Side-chain swaps in a minibinder against YsnE

A phenylalanine on a helix of the bacterial putative N-acetyltransferase YsnE marks the site addressed here. A proline, a methionine and an isoleucine lie near it, and the site also takes in a polar stretch with acidic side chains. The binder is a helical miniprotein of 66 residues. All structures here are computer models, and each effect on binding is predicted from them rather than measured.

Target sequence: MSFEIRAIQESDNPFLSKIIKTTLKEFGANYPGTVYYDASTHALYEVFKNEKSYYFVALENNMIMGGGGIYPTSGLPADTCELVKMYLSPDARGKGLGKKLIQLCIDKAIELGYKNIYLETMPELKQALSIYAHFGFEYLSAPLGNSGHTGCSLWMIRSLG

Starting binder sequence: DNFQRDMHAFARRLRGLSEAEMERRLLDYLRANRDRVKDMFGDDFGDAQIEDLARKIARVEYRAAQ

The predicted pose of the binder on its target:
């Protein structure tokens, strides 16, 4: 097995956009208020030029398989980042790659000085919920930030002690 | 699928050329493979997107070879 994980590059955008949209469609999460309709989904490299953000891209045999990142989403406290755009193509699932990406995002958040990591998600993406709980994320009763993802109805946070 | 791998293999073989020459070769490659480009990225991935992608791949590959 030949996995590579690296920072997002400017040429990655269309490949990542395809994976994100295909995954959301697969799980029936391709409706208004979800990531599927975000303009940023086509321009991830540009979004993650922000020095307080980072996006990891995962490759297998030189094929982009997905990624995940952290971002200082609008409305969050200054010491809190959001785990965002965590998606893997079907062929990359069940191989521990998602857990590795989450751990890398947590490590990066600590490196950048954050004290909390937050996420928003949808019930349609159920498999990820147990993984987030495994990493110590706990449910919130309401969103913290102003992400604009009105289709997300589940919110979680973890302290980065 | 295999097109993404073929594209990256093609781009890697261009290492050693100037960034401008890499871009020109990548542009020609993508244009010659329009059917595979459409299959991968959709029918609305047209000339402007192909030009942008060629430029960005060339820049990334050129920097990686430095």
């Amino acid at each position: 097995m030949s996995f590579e994980i690296r920072a997002i590059q400017e040429s990655d955008n269309p490949f990542l956009s395809k994976i994100i949209k295909t995954t959301l469609k697969e799980f029936g999460a391709n409706y208004p208020g979800t990531v599927y309709y975000d303009a940023s989904t086509h321009a991830l490299y540009e979004v993650f030029k922000n020095e307080k953000s980072y996006y990891f891209v995962a490759l297998e045999n030189n094929m982009i398989m997905g990624g995940g990142g952290i971002y200082p989403t609008s409305g969050l406290p200054a010491d809190t980042c959001e785990l965002v755009k965590m998606y893997l193509s079907p062929d990359a699932r069940g191989k521990g790659l998602g857990k590795k990406l989450i751990q890398l995002c947590i490590d990066k958040a600590i490196e950048l000085g954050y004290k909390n990591i937050y996420l928003e998600t949808m019930p349609e993406l159920k498999q990820a919920l147990s993984i987030y709980a495994h990493f110590g994320f706990e449910y919130l009763s309401a969103p913290l930030g102003n992400s604009g993802h009105t289709g997300c109805s589940l919110w979680m946070i973890r302290s980065l002690g | 699928d295999n097109f993404q791998r073929d594209m990256h293999a093609f781009a890697r073989r261009l290492r050693g050329l100037s960034e401008a020459e890499m871009e020109r070769r990548l542009l020609d490659y993508l244009r010659a493979n329009r059917d595979r480009v459409k299959d991968m990225f959709g029918d609305d991935f047209g000339d402007a997107q192909i030009e942008d992608l060629a430029r960005k791949i060339a820049r990334v590959e050129y920097r990686a070879a430095q």

In the starting model, binder Gln4, Met7, Met40 and Phe41 gather around target Phe15, while binder Phe41 and Phe45 cover target Pro14. The binder's third helix presents Lys56, Arg59, Val60 and Arg63 to the target's polar stretch of Gln9, Glu10, Ser11 and Glu46. Each variant is made from and compared with the parent, meaning the best design up to that point.

The first variant swaps glutamine 4 to tyrosine and methionine 40 to aspartate, and it comes out far behind in the prediction. In the parent, Gln4 on the first helix rests against target Phe15, Met63 and Ile64. Met40 on the second helix also meets Phe15 and has a backbone hydrogen bond to target Lys18. The variant cannot be placed reliably on the target. A bulky ring and a charge beside a hydrophobic patch could each be harmful, but their effects cannot be separated here.

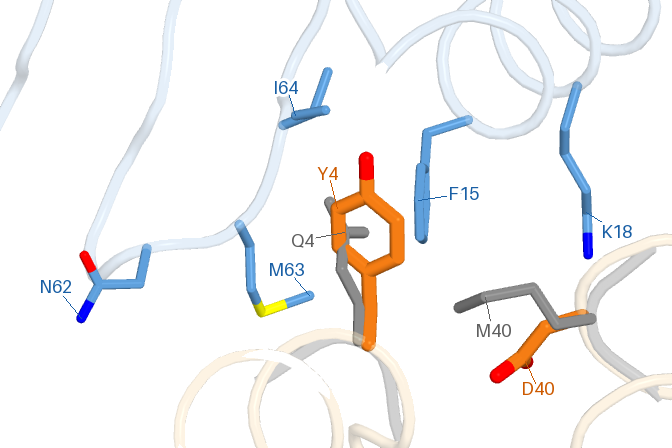
Glutamine 4 to tyrosine and methionine 40 to aspartate are laid onto the parent's pose, with old side chains in gray, new ones in orange, and target Phe15, Lys18, Asn62, Met63 and Ile64 in blue. Throughout, dashed lines are the polar contacts of just the one model drawn; the discussion ignores those that don't recur across predictions.

Swapping glutamine 4 to valine, with nothing else changed, puts the design far behind in the prediction. No dependable bound arrangement emerges. Although the target residues around Gln4 are hydrophobic, valine is short and branches close to the backbone, so it may be unable to lie along them as glutamine does.

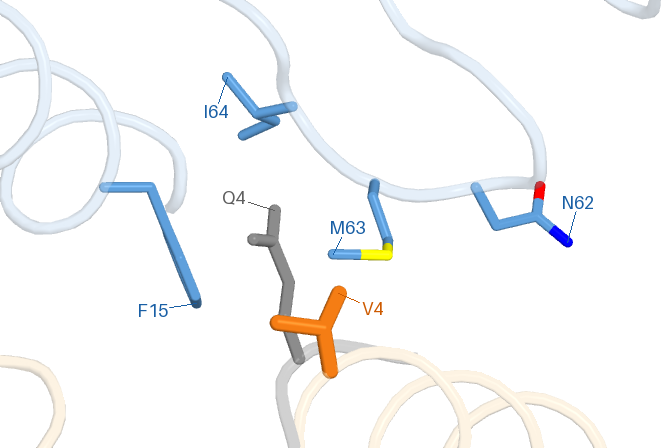
Glutamine 4 to valine is overlaid on the parent's pose beside target Phe15, Asn62, Met63 and Ile64.

Another variant pairs glutamine 4 to methionine with valine 60 to serine. It comes out far behind the parent in the prediction, and its position on the target is uncertain. Methionine has roughly glutamine's reach but lacks the polar amide, while serine offers less nonpolar surface where Val60, on the third helix, leans on target Gln9. Either change could contribute.

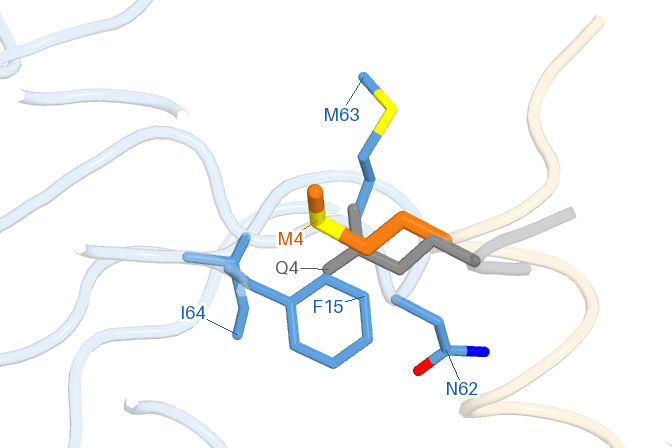
Glutamine 4 to methionine is shown with target Phe15, Asn62, Met63 and Ile64.

With glutamine 4 to tryptophan, the design falls far behind in the prediction. There is no trustworthy pose from which to read new contacts. A reasonable inference is that the large, rigid indole does not fit the space glutamine occupies among target Phe15, Met63 and Ile64.

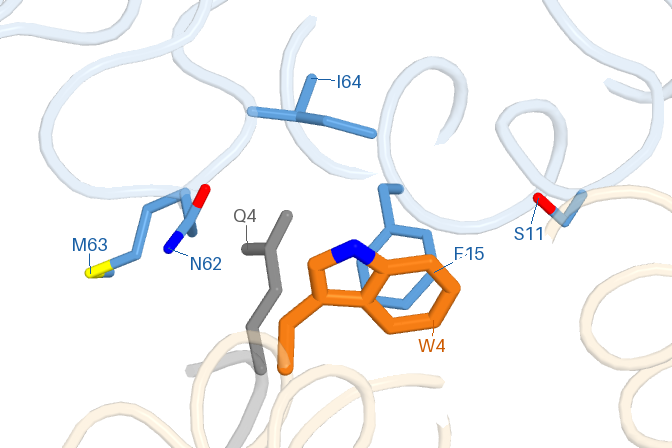
Glutamine 4 to tryptophan is placed on the parent's pose among target Ser11, Phe15, Asn62, Met63 and Ile64.

On the third helix, arginine 59 to tyrosine comes out behind in the prediction. The parent's Arg59 lies against target Glu10 and forms a salt bridge with it, whereas the variant has no well-defined placement. Tyrosine has no positive charge to offer the carboxylate, which probably accounts for the setback.

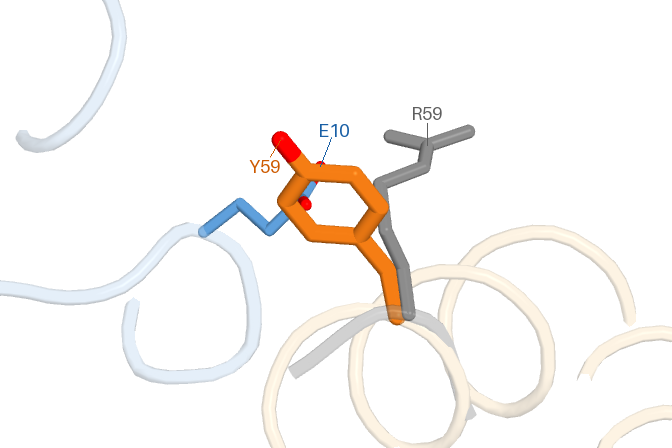
Arginine 59 to tyrosine is superimposed on the parent's pose next to target Glu10.

Changing phenylalanine 45 to threonine leaves the variant far behind in the prediction. Phe45 sits in the loop after the binder's second helix and rests on target Pro14. Aromatic rings pair well with proline's ring, and a small polar threonine is unlikely to supply the same cover. The modelled complex is too uncertain to show what the threonine does instead.

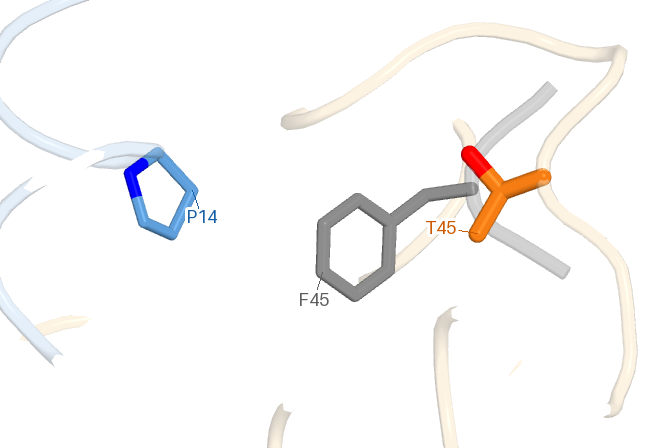
Phenylalanine 45 to threonine is shown beside target Pro14.

Lysine 56 to arginine, on the third helix, comes out far ahead in the prediction. Lys56 already touches target Glu10 and Ser11 and forms a salt bridge with target Glu46. Arginine keeps all of this and adds a hydrogen bond to the backbone of Glu10. Its broad guanidinium group can donate hydrogen bonds in several directions, which likely lets it hold the acid and the loop backbone together. This variant becomes the parent.

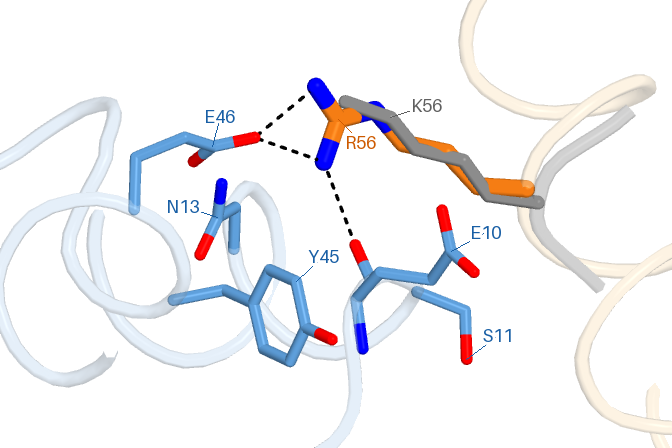
Lysine 56 to arginine appears with target Glu10, Ser11, Asn13, Tyr45 and Glu46.

The next variant combines methionine 7 to phenylalanine with isoleucine 57 to threonine, and the prediction puts it ahead. On the first helix, Phe7 meets target Phe15 as the methionine did, now ring against ring. Position 57 on the third helix only grazes target Ser11 with either side chain. Nearby, binder Gln4 gains a hydrogen bond to the backbone of target Ile64. Binder His8 gains contact with Phe15 and trades its packing against target Asn62 for a hydrogen bond to that residue's backbone, while binder Val60 loses contact with target Glu10. The first helix may be seating more closely, though neither swap can be credited alone. Both are carried forward with Arg56 in the new parent.

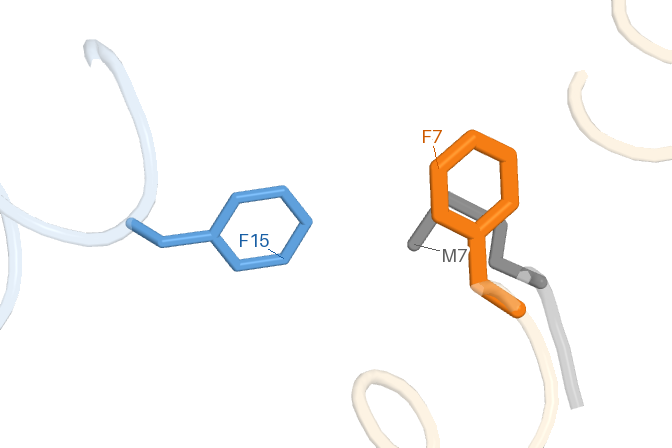
Methionine 7 to phenylalanine is shown with target Phe15.

Glutamine 4 to methionine together with arginine 12 to aspartate lands far behind in the prediction. In this parent, Gln4 has its hydrogen bond to the target's Ile64 backbone, and Arg12, further along the first helix, has one to target Asn62. The variant finds no convincing pose. Methionine's side chain cannot donate a hydrogen bond and aspartate may be too short to reach Asn62, so both swaps are possible causes.

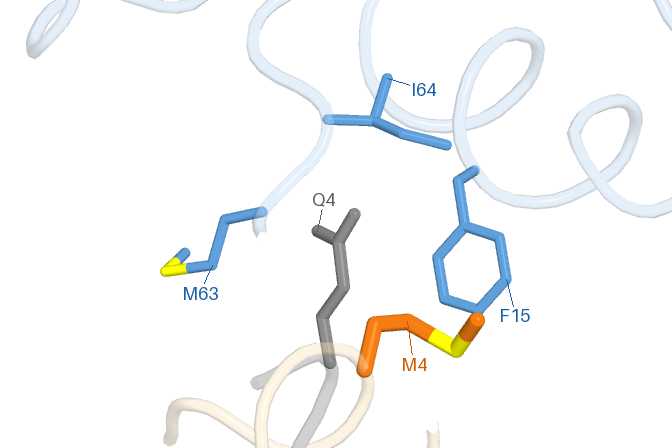
Glutamine 4 to methionine is laid onto the parent's pose near target Phe15, Met63 and Ile64.

Arginine 12 to glutamate comes out about level with the parent in the prediction. Glutamate keeps the hydrogen bond to target Asn62 despite the reversed charge. An asparagine amide can both donate and accept hydrogen bonds, which may be why either long polar side chain serves. The parent keeps Arg12.

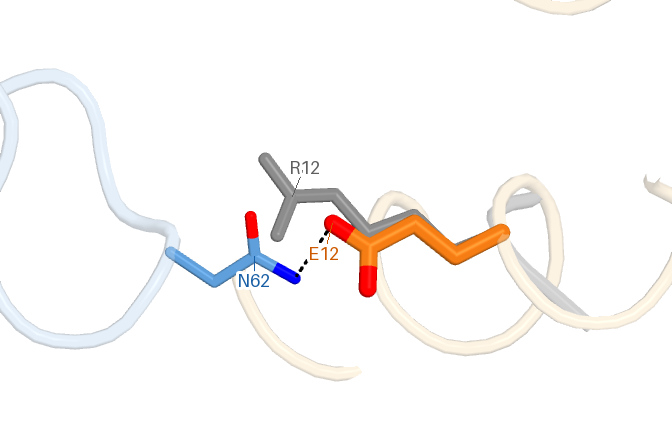
Arginine 12 to glutamate is drawn beside target Asn62.

Glutamine 4 to tryptophan, now made in the parent carrying Phe7, Arg56 and Thr57, comes out far behind in the prediction. Once more the binder cannot be positioned with confidence. The contacts gained elsewhere apparently do not compensate for a large ring in the place where glutamine packs and reaches the backbone of target Ile64.

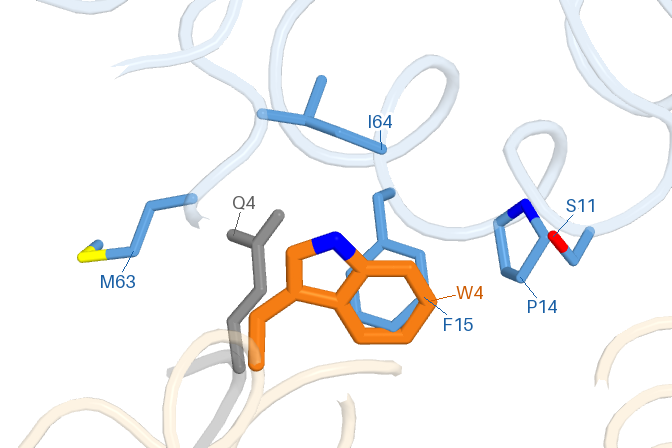
Glutamine 4 to tryptophan is overlaid on the parent's pose with target Ser11, Pro14, Phe15, Met63 and Ile64.

Swapping arginine 56 to tyrosine sets the design far behind in the prediction. Tyrosine still touches target Glu10 and hydrogen bonds to its backbone. It also reaches target Asn13 and Pro14, with a hydrogen bond to Asn13. However, the salt bridge to target Glu46 and the contact with Ser11 disappear. Elsewhere, binder Arg12 loses its hydrogen bond to target Asn62, and binder Arg59 no longer lies against Glu10. Since lysine and arginine both pair with Glu46, the missing charge is a likely cause, and the new neutral contacts do not appear to replace it.

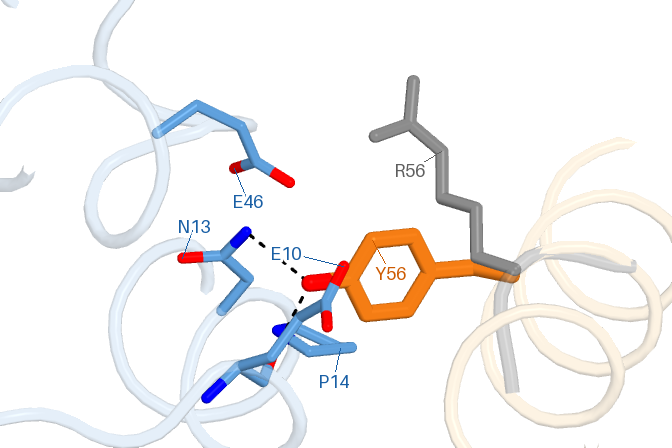
Arginine 56 to tyrosine is shown with the parent laid onto the variant's pose, near target Glu10, Asn13, Pro14 and Glu46.

A variant with glutamine 4 to serine comes out behind in the prediction. Serine still touches target Phe15 and Met63 but gives up both the packing and the backbone hydrogen bond at Ile64. Binder Arg5 also leaves Met63, while binder Arg12, Met40 and Leu53 pick up contacts with target Asn62, Lys18 and Phe15, respectively. The setback is milder than with tryptophan, suggesting that a small polar residue fits here but lacks glutamine's reach.

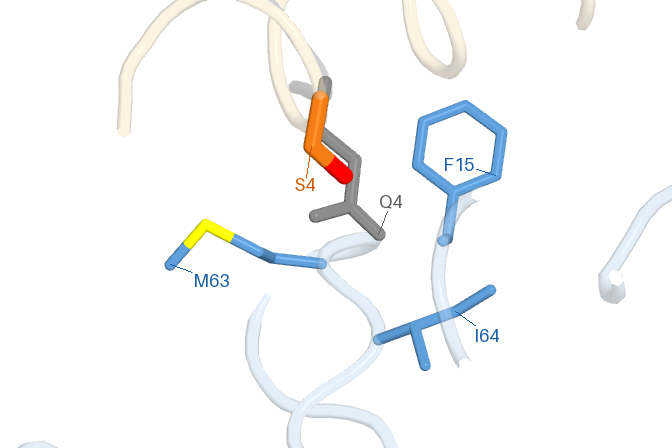
Glutamine 4 to serine appears beside target Phe15, Met63 and Ile64.

Combining glutamine 4 to glycine with arginine 12 to glutamate leaves the design behind in the prediction. Glycine only brushes target Phe15 and Asn62, and the hydrogen bond to the Ile64 backbone is gone. Binder Glu12 retains the hydrogen bond to Asn62. Because the glutamate swap alone makes little difference, removing the glutamine side chain is the probable cause.

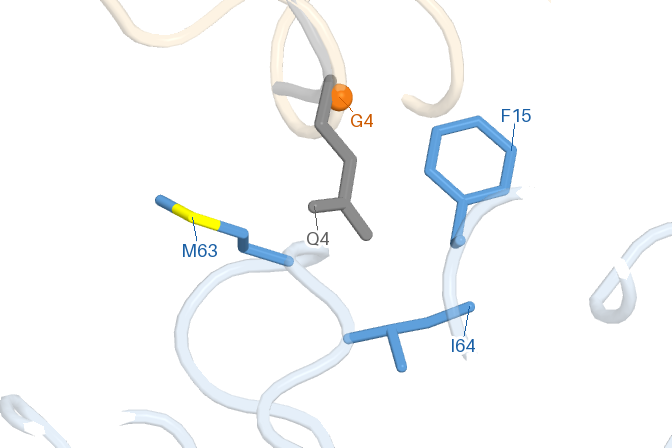
Glutamine 4 to glycine is shown with target Phe15, Met63 and Ile64.

Glutamine 4 to valine, paired with valine 60 to isoleucine, comes out far behind in the prediction. No reliable pose shows what becomes of the Gln4 contacts or of the contact between Val60 and target Gln9. Valine at position 4 is enough for a large setback in the starting design, so it may be responsible here too. The effect of isoleucine remains unresolved.

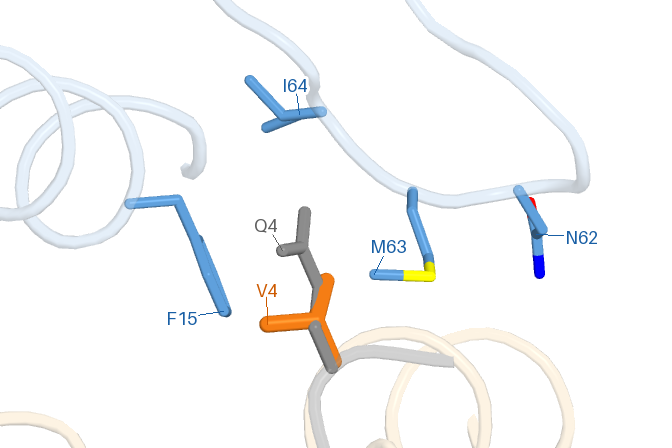
Glutamine 4 to valine is superimposed on the parent's pose among target Phe15, Asn62, Met63 and Ile64.

With phenylalanine 7 to valine, the variant comes out behind in the prediction. Phe7 rests on target Phe15, but valine makes no lasting contact with the target. Binder His8 also loses Phe15 and binder Arg12 loses its hydrogen bond to target Asn62, although binder Val60 regains contact with target Glu10. Methionine and phenylalanine both reach Phe15, so position 7 seems to need a hydrophobic side chain longer than valine.

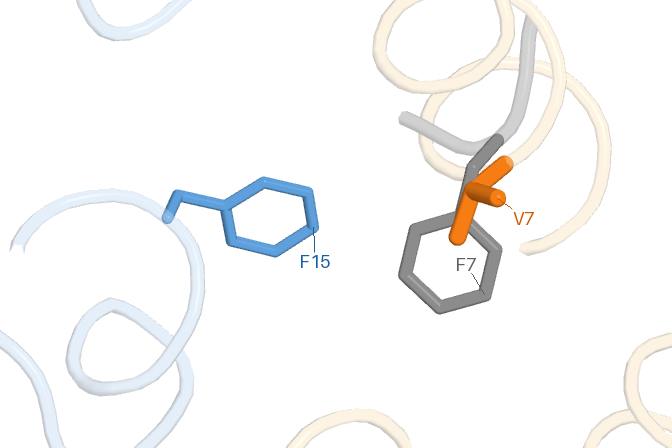
Phenylalanine 7 to valine is drawn next to target Phe15.

The best design of the series carries lysine 56 to arginine, methionine 7 to phenylalanine and isoleucine 57 to threonine. It comes out far ahead of the start in the prediction, and its interface is modelled with confidence.

Final binder sequence: DNFQRDFHAFARRLRGLSEAEMERRLLDYLRANRDRVKDMFGDDFGDAQIEDLARRTARVEYRAAQ

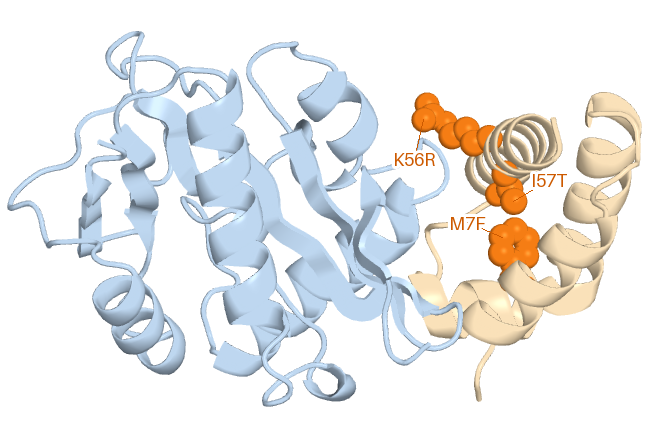
The whole final complex shows the target in pale blue and the binder in pale orange, with side chains that differ from the start as orange spheres.

The predictions favor a binder that surrounds target Phe15 and Pro14 with sizeable nonpolar side chains, here Phe7, Met40, Phe41 and Phe45. Beside that cluster they favor glutamine at binder position 4, which lies along the hydrophobic patch while hydrogen bonding to the backbone of target Ile64. Binder His8 similarly combines packing with a hydrogen bond to the target's backbone. Across from target Glu10 and Glu46, they favor positive charge at binder positions 56 and 59, with arginine much preferred to lysine at 56. Binder position 12 accepts either arginine or glutamate, and the separate preferences of positions 40, 57 and 60 remain untested.

The swaps to avoid, by these predictions, are valine or tryptophan at binder position 4 and, less severely, very small residues there. Methionine and tyrosine at that position are also suspect, though they appear only alongside other swaps. The predictions likewise disfavor shrinking the aromatic side chains at binder positions 7 and 45, or replacing the arginine at 56 or 59 with a neutral ring.